Substitutions in a minibinder against a DUF2059 domain protein

Target, a DUF2059 domain-containing protein from Hyphomicrobiales: MKITKWIKGGVLAIAVTGATMTASMAQEVTESHLEAARKAITAIEATARFDEILPNVALRITSQMIGNNPDLETQINEIVDTETLALVSRRADLEKEAALVYAKSISEADLNAIAAFYSSDAGKALLNNGAILAREVQQAAAVWQRGIERDLLENVNEKLKEVAPRSVDDKTDDAAETKTE

Starting binder, 71 residues: SGDTPEVRARKRKEIKEELRQFEKVPGYHVYKRLKRIYEAIVKVKGGKISDNQEIDRLTNIKTQVLKELRK

Structure prediction before any mutation:
Amino acid sequence: MKITKWIKGGVLAIAVTGATMTASMAQEVTESHLEAARKAITAIEATARFDEILPNVALRITSQMIGNNPDLETQINEIVDTETLALVSRRADLEKEAALVYAKSISEADLNAIAAFYSSDAGKALLNNGAILAREVQQAAAVWQRGIERDLLENVNEKLKEVAPRSVDDKTDDAAETKTE
Amino acid sequence: SGDTPEVRARKRKEIKEELRQFEKVPGYHVYKRLKRIYEAIVKVKGGKISDNQEIDRLTNIKTQVLKELRK
């Protein structure tokens, strides 16, 4: 029974240590770090693709509610318009959450360097061409992959003939030649 | 896109002209609603968006208007 008291004391100490370490990690994100993250997010347009969410959700909900209540079309349109516009300010919450994500993963110095680069003409050129470059490189990679697969298969088969001349290809070729002949 | 500033300006003009044609057809209420919502979003973002963001916005509006017209 004395062991039970000792174990309880140890468990309490572990819990306190764990909570302390978590609190210390949370305090490493300063306001200047968050500001660097906001600048970087703006420069790379990291959250811009989400601007269509609220408009598209508003249309989807409107269509669903009118479908269920066709006599209320005018009222539904007016209510969705009002409530959608009231939610637009929540866009700032998304930007804040994105800033926290970036600050937790990327140093303040690197975030400032990212913001500086992507605000430059070269950075903007890279950002503006990003989608087409990625697509065209992917197409080139697909062509390259087909050639690699073809050549690797051929080269492996040739090397297998050198290591086991009758057990891989000669068995297949001999069986075909025997049936033909 | 690998578009120059001149190409982006032409894309914006073309999409805006297409959307003006929808002002005369049943898709107008979708266009008007989305325009209002997007203008509110732009204001919350400080009133400045890049050319690519504007093109994306106009493209989504066009997509949704075309969906409405197919009903």
């Amino acid at each position: 029974m004395k062991i039970t008291k000792w174990i309880k004391g140890g468990v309490l100490a572990i819990a306190v240590t764990g909570a302390t370490m978590t609190a210390s990690m949370a305090q490493e994100v300063t306001e200047s770090h968050l500001e660097a993250a906001r600048k970087a997010i703006t420069a790379i347009e990291a959250t811009a693709r989400f601007d269509e969410i609220l408009p598209n959700v508003a249309l989807r909900i409107t269509s669903q509610m009118i479908g269920n209540n066709p006599d209320l079309e005018t009222q539904i349109n007016e209510i969705v318009d009002t409530e959608t516009l009231a939610l637009v300010s929540r866009r700032a919450d998304l930007e804040k959450e994105a800033a926290l994500v970036y600050a937790k993963s990327i140093s303040e110095a690197d975030l400032n360097a990212i913001a500086a680069f992507y605000s430059s003409d070269a950075g903007k050129a890279l950002l503006n061409n990003g989608a087409i470059l990625a697509r065209e490189v992917q197409q080139a990679a697909a062509v390259w992959q087909r050639g690699i697969e073809r050549d690797l298969l051929e080269n492996v088969n040739e090397k297998l003939k050198e290591v086991a001349p009758r057990s891989v290809d000669d068995k297949t070729d001999d069986a075909a030649e025997t049936k033909t002949e | 896109s690998g578009d120059t500033p001149e190409v982006r300006a032409r894309k914006r003009k073309e999409i805006k002209e297409e959307l003006r044609q929808f002002e005369k057809v049943p898709g107008y209420h979708v266009y008007k609603r989305l325009k209002r919502i997007y203008e509110a979003i732009v204001k919350v973002k400080g009133g400045k968006i890049s050319d690519n963001q504007e093109i994306d916005r106009l493209t989504n509006i066009k997509t949704q208007v075309l969906k409405e017209l197919r009903k």

The site is mostly helical. The binder's second helix lies across the target's nonpolar Pro55, Leu59 and Val88, which are bordered by the charged Asp51, Asp81 and Arg91. Its third helix and the preceding loop reach the target's Glu45, Asn56 and Asn128. All structures and binding effects here come from a prediction model, not from laboratory measurement.

1. G2L and N60H. Gly2 grazes the target around Asn129, and Asn60 hydrogen bonds to target Asn56. The complex is predicted to be tighter than the starting one, so this mutant becomes the running best. His60 keeps the bond and adds contact with target Glu52. Leu2 makes only light contact, but the backbone of neighbouring Asp3 now bonds to target Asn129. Either substitution could be responsible.

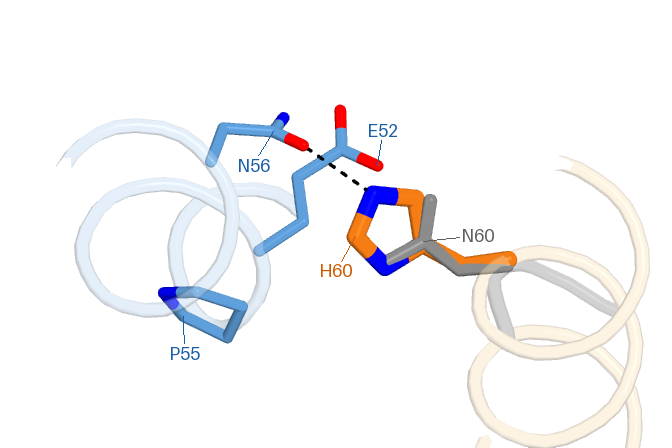
N60H beside target Glu52, Pro55 and Asn56, with the old side chain in gray, the new one in orange and target residues in blue. Throughout, dashed lines are the polar contacts of just the one model drawn; the discussion ignores those that don't recur across predictions.

2. P26G and H60N. Pro26 is a loop residue with no lasting target contact, while His60 meets target Glu52 and Asn56. Predicted outcome: essentially no change in affinity, and the running best stays. Asn60 still bonds to Asn56, and binder Tyr38 picks up Glu52, which suggests the histidine is dispensable.

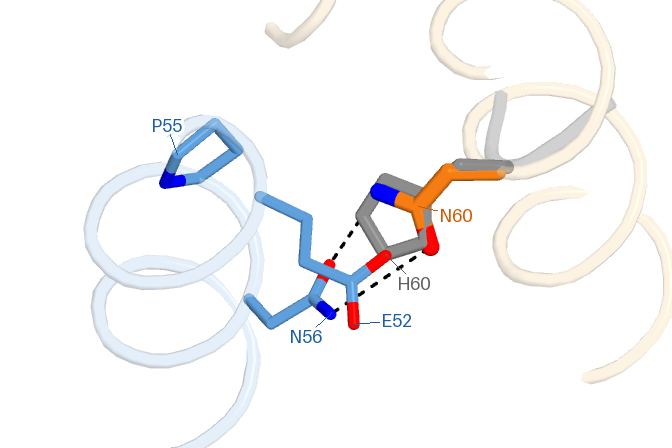
H60N with target Glu52, Pro55 and Asn56.

3. V44H and K45H. Val44 sits against target Val88, Arg91 and Ala92, and Lys45 forms a salt bridge with target Asp51. Under this pair, predicted affinity moves sharply downward. His44 touches Val88 and Ser89 instead, and His45 rests on Arg91 without the bridge. A polar ring may suit the valine's spot poorly, though the two effects can't be separated.

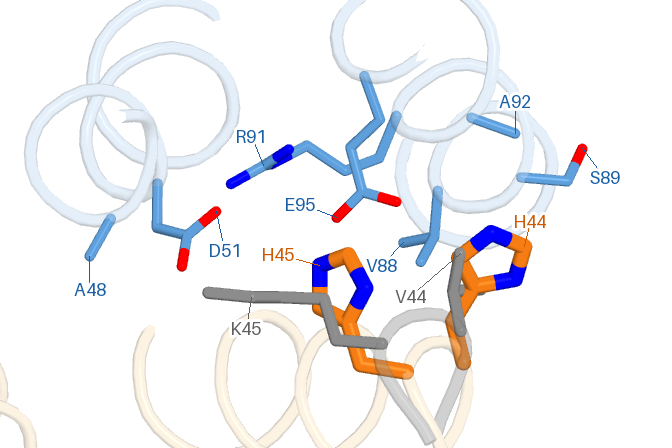
V44H and K45H with target Asp51, Val88, Ser89, Arg91 and Ala92.

4. I37V, A40I, V44F and S50N. Ile37 covers target Pro55 and Thr84, Ala40 and Val44 meet target Val88, and Ser50 bonds to target Glu45. The model says these probably leave the binder holding on far less tightly. It finds no reliable placement, so there are no new contacts to read. Enlarging both residues over Val88 could plausibly crowd the helix off the surface.

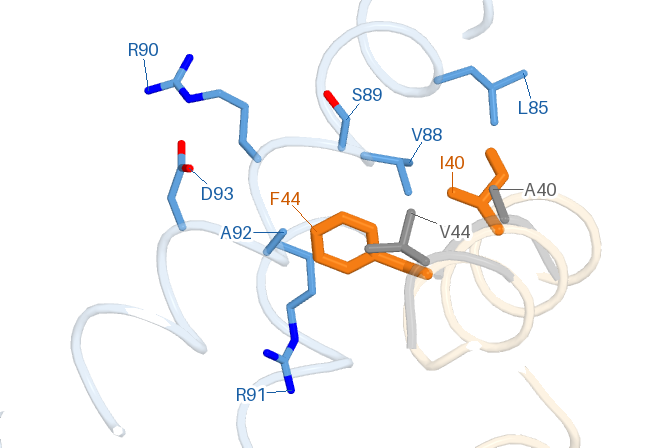
V44F and A40I near target Leu85, Val88 and Ala92, overlaid on the earlier design's pose.

5. H29Q, I37M and N52L. His29 has no regular partner, Ile37 lies on target Pro55 and Thr84, and Asn52 bonds to target Asn128. These yield a binder predicted to grip much less firmly than the running best. Met37 keeps its neighbours and adds target Ala58, while Leu52 touches Asn128 but cannot bond through its side chain. That lost bond or methionine's flexibility may be the cost.

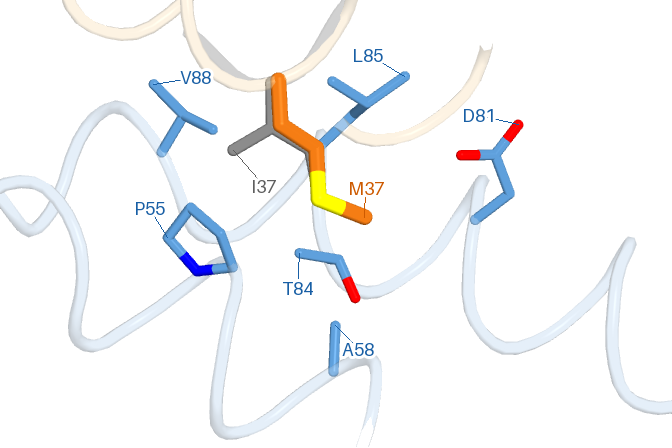
I37M among target Pro55, Ala58, Thr84 and Val88.

6. Q21E, F22L, P26G and H60N. Gln21 and Phe22, in the first helix, have no steady target contact, nor does Pro26. His60 meets target Glu52 and Asn56. The modelled complex is tighter than the running best, and all four substitutions carry forward. Asn60 keeps its bond, and binder Val30, Tyr38 and Lys71 gain contacts with target Leu59, Glu52 and Ser63, respectively. Only Q21E and F22L distinguish this from mutant 2. Neither touches the target, so they may act through the binder's own fold.

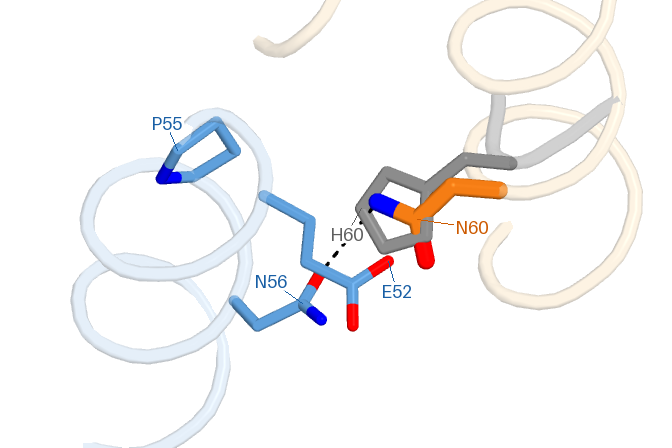
H60N next to target Glu52, Pro55 and Asn56.

7. L2N and R33A. Leu2 brushes target Asn129, while Arg33 bonds to target Thr62 and Asn77 and pairs with Asp81. Predicted outcome: a large loss of affinity. The binder has no dependable docked position. Alanine probably leaves too little side chain to cover this end of the site, although L2N may contribute.

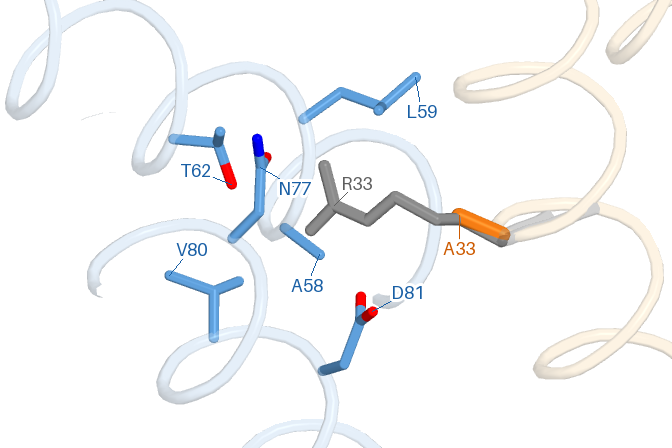
R33A near target Thr62, Asn77 and Asp81, overlaid on the earlier design's pose.

8. L2Q and Q64E. Leu2 lightly touches target Asn129, and Gln64 lies against target Leu59. Here the computed affinity moves steeply downward. Gln2 finds no stable partner, and binder Asp3 loses its hold on target Asn128 and Asn129. Glu64 still meets Leu59, but puts a charge beside a nonpolar group. A loosened N-terminus and that charge are both plausible causes.

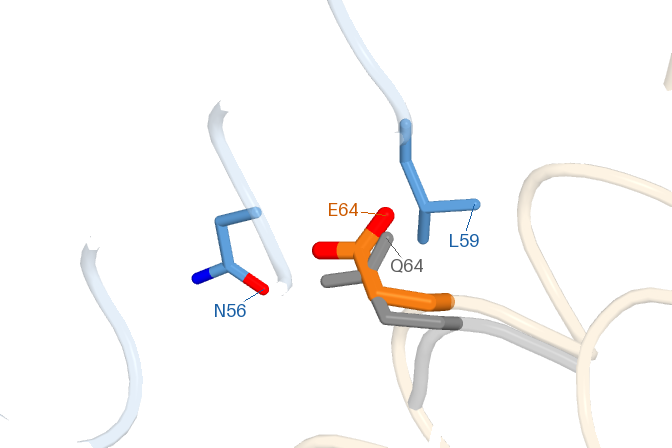
Q64E with target Asn56 and Leu59.

9. E18L, S50T and Q53E. Glu18 has no persistent target contact. Ser50 and Gln53 both bond to target Glu45, and Gln53 also touches target Ala48. Probably, going by the prediction, the binder now binds far less tightly. Its placement is uncertain, but Q53E is a reasonable suspect because it swaps a hydrogen bond donor for a negative charge facing Glu45.

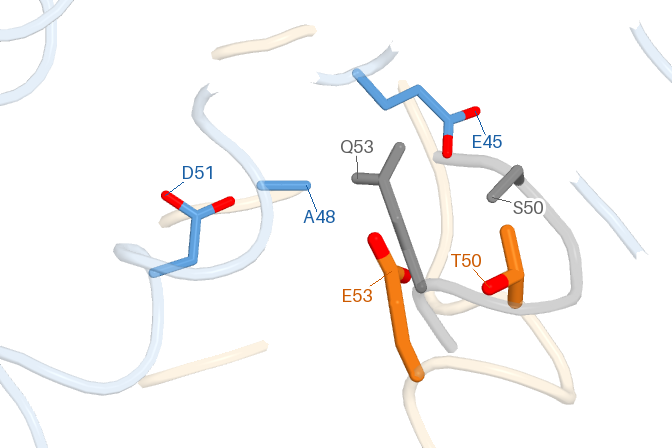
Q53E and S50T with target Glu45, Ala48 and Asp51.

10. L2F and K45V. Leu2 skims target Asn129, and Lys45 pairs with target Asp51 close to the like-charged Arg91. The pair yields a binder expected to grip about as firmly as the running best, and is not kept. Phe2 settles against Asn129, Val45 leans on Arg91, and binder Arg57 takes over the bridge to Asp51. That replacement, or relief of the repulsion from Arg91, may offset losing the lysine.

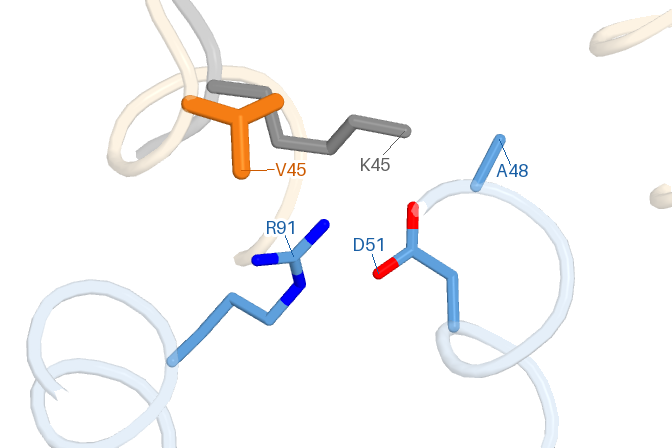
K45V with target Ala48, Asp51 and Arg91.

11. R8Q, R33E, Y38W and I41M. Arg8 touches target Asn128, and Arg33 pairs with target Asp81. Tyr38 covers target Asp51, Glu52 and Pro55, and Ile41 spans target Asp51, Pro55 and Val88. The complex is predicted to be much weaker than the running best, with no trustworthy binding geometry. Glu33 would likely repel Asp81, and reshaping two central side chains could compound the problem.

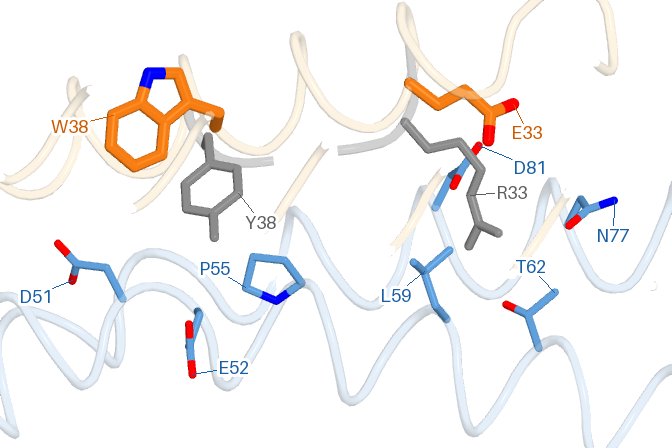
R33E and Y38W near target Asp51, Glu52, Pro55 and Asp81, overlaid on the earlier design's pose.

12. L2V, R33K, N52E and Q53R. Leu2 grazes target Asn129, and Arg33 engages target Thr62, Asn77 and Asp81. Asn52 and Gln53 bond to target Asn128 and Glu45, respectively. Predicted outcome: a large loss of affinity. Lys33 keeps Asn77 and Asp81 but not Thr62, and the binder's Glu52 only just reaches Asn128. Arg53 forms a salt bridge with Glu45, which apparently does not make up for the losses.

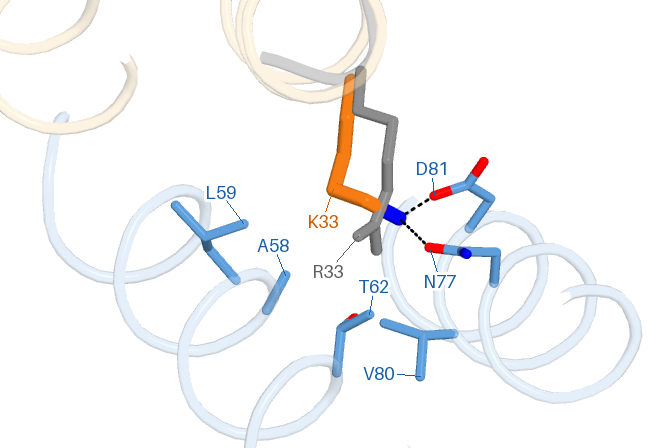
R33K with target Thr62, Asn77 and Asp81.

13. I37M, Y38M, A40Y and Q64E. Ile37 and Tyr38 share target Pro55, Ala40 faces target Val88, and Gln64 meets target Leu59. Under these substitutions, modelled affinity falls a long way, and no convincing complex emerges. Tyrosine may be too big for the alanine's space. I37M and Q64E also appear in earlier weakened mutants, so the blame stays shared.

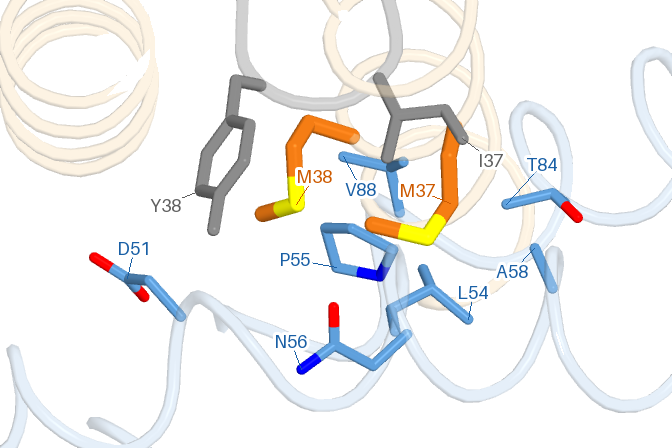
I37M and Y38M near target Asp51, Pro55 and Thr84, overlaid on the earlier design's pose.

14. L34F, I41A and V44I. Leu34 lies on target Pro55 and Leu59, Ile41 on target Asp51, Pro55 and Val88, and Val44 on target Val88 and Arg91. The prediction is that binding probably becomes far less tight. Phe34 keeps its partners, but Ala41 reaches only Arg91, and Ile44 shifts toward target Ser89 and Ala92. Neither 41 nor 44 now covers Val88, a likely cost, and binder Asp3 also lets go of the target.

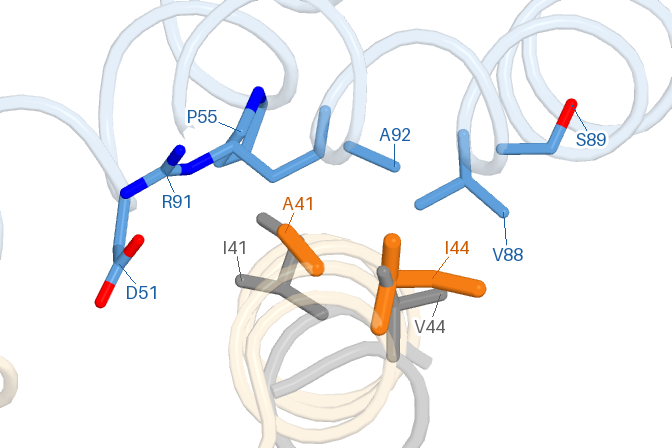
V44I and I41A with target Asp51, Pro55, Val88 and Arg91.

15. L34K and I41F. Leu34 touches target Pro55 and Leu59, and Ile41 sits among target Asp51, Pro55 and Val88. The resulting binder is predicted to grip much less firmly. Lys34 leaves Leu59 and forms a salt bridge with target Glu52. Phe41 reaches target Leu54 and Arg91, but both it and binder Tyr38 come off Pro55, and binder Asn60 loses its bond to target Asn56. The new charge pairing seems a poor trade for the original fit.

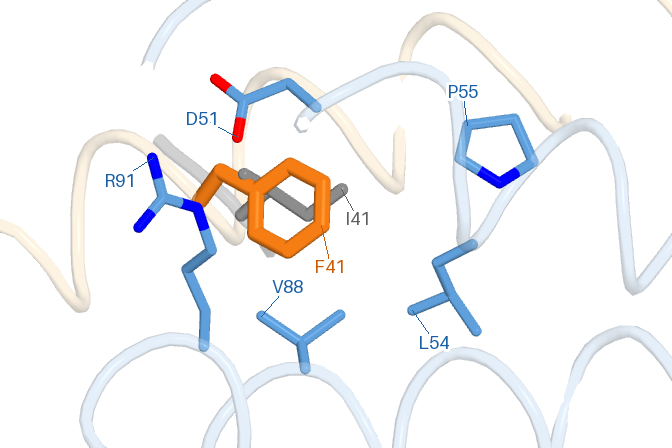
I41F among target Asp51, Leu54, Pro55, Val88 and Arg91.

16. R33K, I41E, K45R and Q53R. Arg33 and Lys45 pair with target Asp81 and Asp51, respectively. Ile41 spans target Asp51, Pro55 and Val88, and Gln53 bonds to target Glu45. The computed complex is far weaker than the running best. Lys33 and Arg45 preserve their salt bridges, but Arg53 loses Glu45, and Glu41 retains only Val88. An acid in a largely nonpolar spot beside Asp51 is a likely liability.

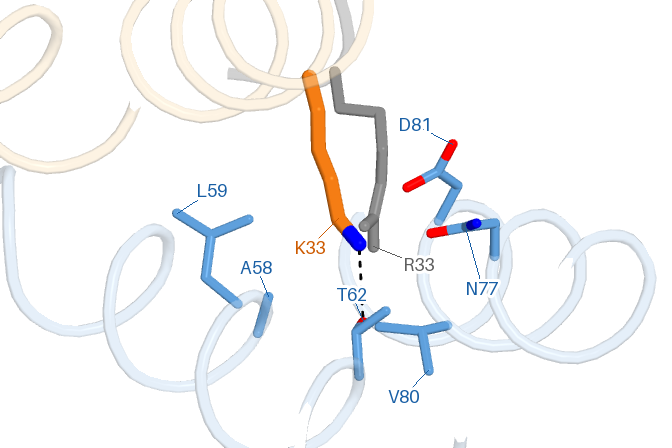
R33K beside target Leu59, Thr62, Asn77 and Asp81.

17. R33F, L34V and K45R. Arg33 engages target Thr62, Asn77 and Asp81, Leu34 touches target Pro55 and Leu59, and Lys45 pairs with target Asp51. Predicted outcome: a gain of affinity, and this becomes the running best. Phe33 gives up the polar bonds and lies against target Ala58, Leu59, Asp81 and Thr84. Val34 and Arg45 keep their predecessors' partners, while binder Ile37 gains target Leu54 and Leu85. The ring may fill this patch better than arginine, though no substitution is tested alone.

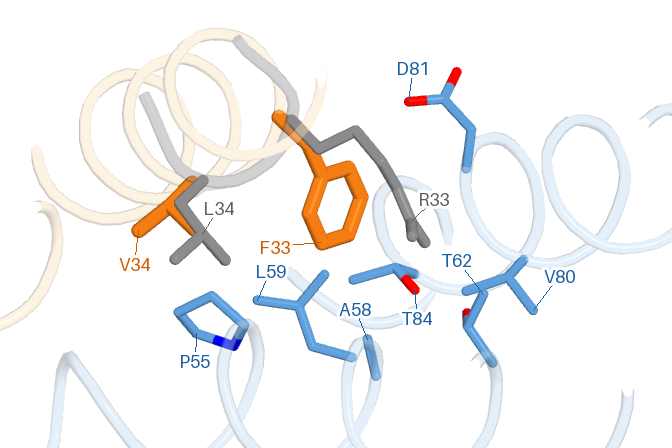
R33F and L34V with target Pro55, Ala58, Leu59, Asp81 and Thr84.

18. D3E, R8L, S50L and N52R. The Asp3 backbone bonds to target Asn129, and Arg8 brushes target Asn128. Ser50 and Asn52 bond to target Glu45 and Asn128, respectively. Under this set, predicted affinity drops sharply, and the binder cannot be placed with confidence. Leucine cannot reproduce the serine's bond, and arginine may be too long for the asparagine's place.

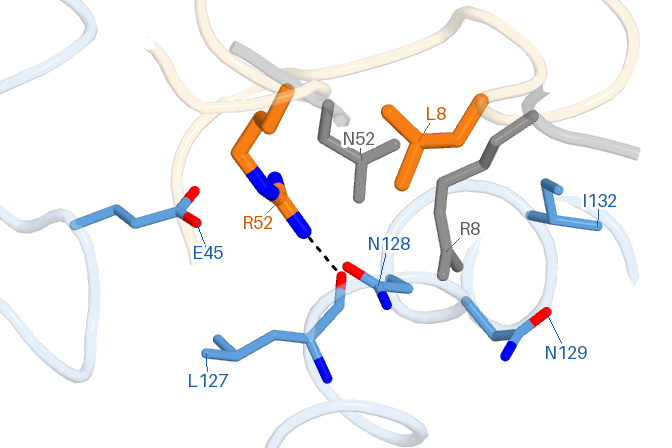
N52R and R8L with target Glu45, Asn128, Asn129 and Ile132.

The best design overall is mutant 17, which carries G2L, Q21E, F22L, P26G, R33F, L34V and K45R. It is predicted to bind far better than the start, with a confidently modelled interface.

Final sequence: SLDTPEVRARKRKEIKEELRELEKVGGYHVYKFVKRIYEAIVKVRGGKISDNQEIDRLTNIKTQVLKELRK

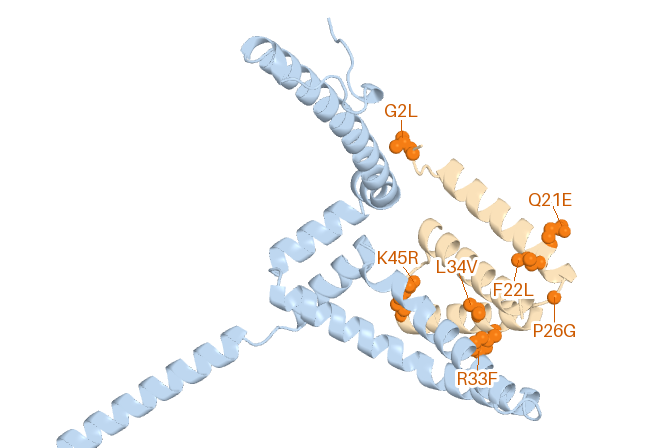
The whole final complex, with the target in pale blue, the binder in pale orange and side chains that differ from the start as orange spheres.

For this target, the predictions favor a closely fitted nonpolar face on the binder's second helix. That means Phe33 over target Ala58, Leu59 and Thr84, Val34 on target Pro55 and Leu59, and Ile37 between target Pro55 and Leu85. Small Ala40 and branched Ile41 and Val44 surround target Val88, with Tyr38 alongside on target Asp51 and Glu52.

At the edges, they favor binder Arg36 and Arg45 opposite target Asp81 and Asp51, though the bridge from position 45 looks replaceable. Neutral polar side chains suit the rest: Ser50 and Gln53 for target Glu45, Asn52 for target Asn128, Asn60 for target Asn56, and Gln64 beside target Leu59. Leucine or phenylalanine at position 2 accompanies the Asp3 backbone bond to target Asn129.

The predictions disfavor mutants with acids at binder positions 33, 41, 53 or 64, extra bulk at 40 or 44, alanine at 33 or 41, or a replacement for Asn52. New salt bridges do not rescue mutants that lose fit elsewhere. Since every substitution comes in a group, these are inferred preferences rather than isolated effects.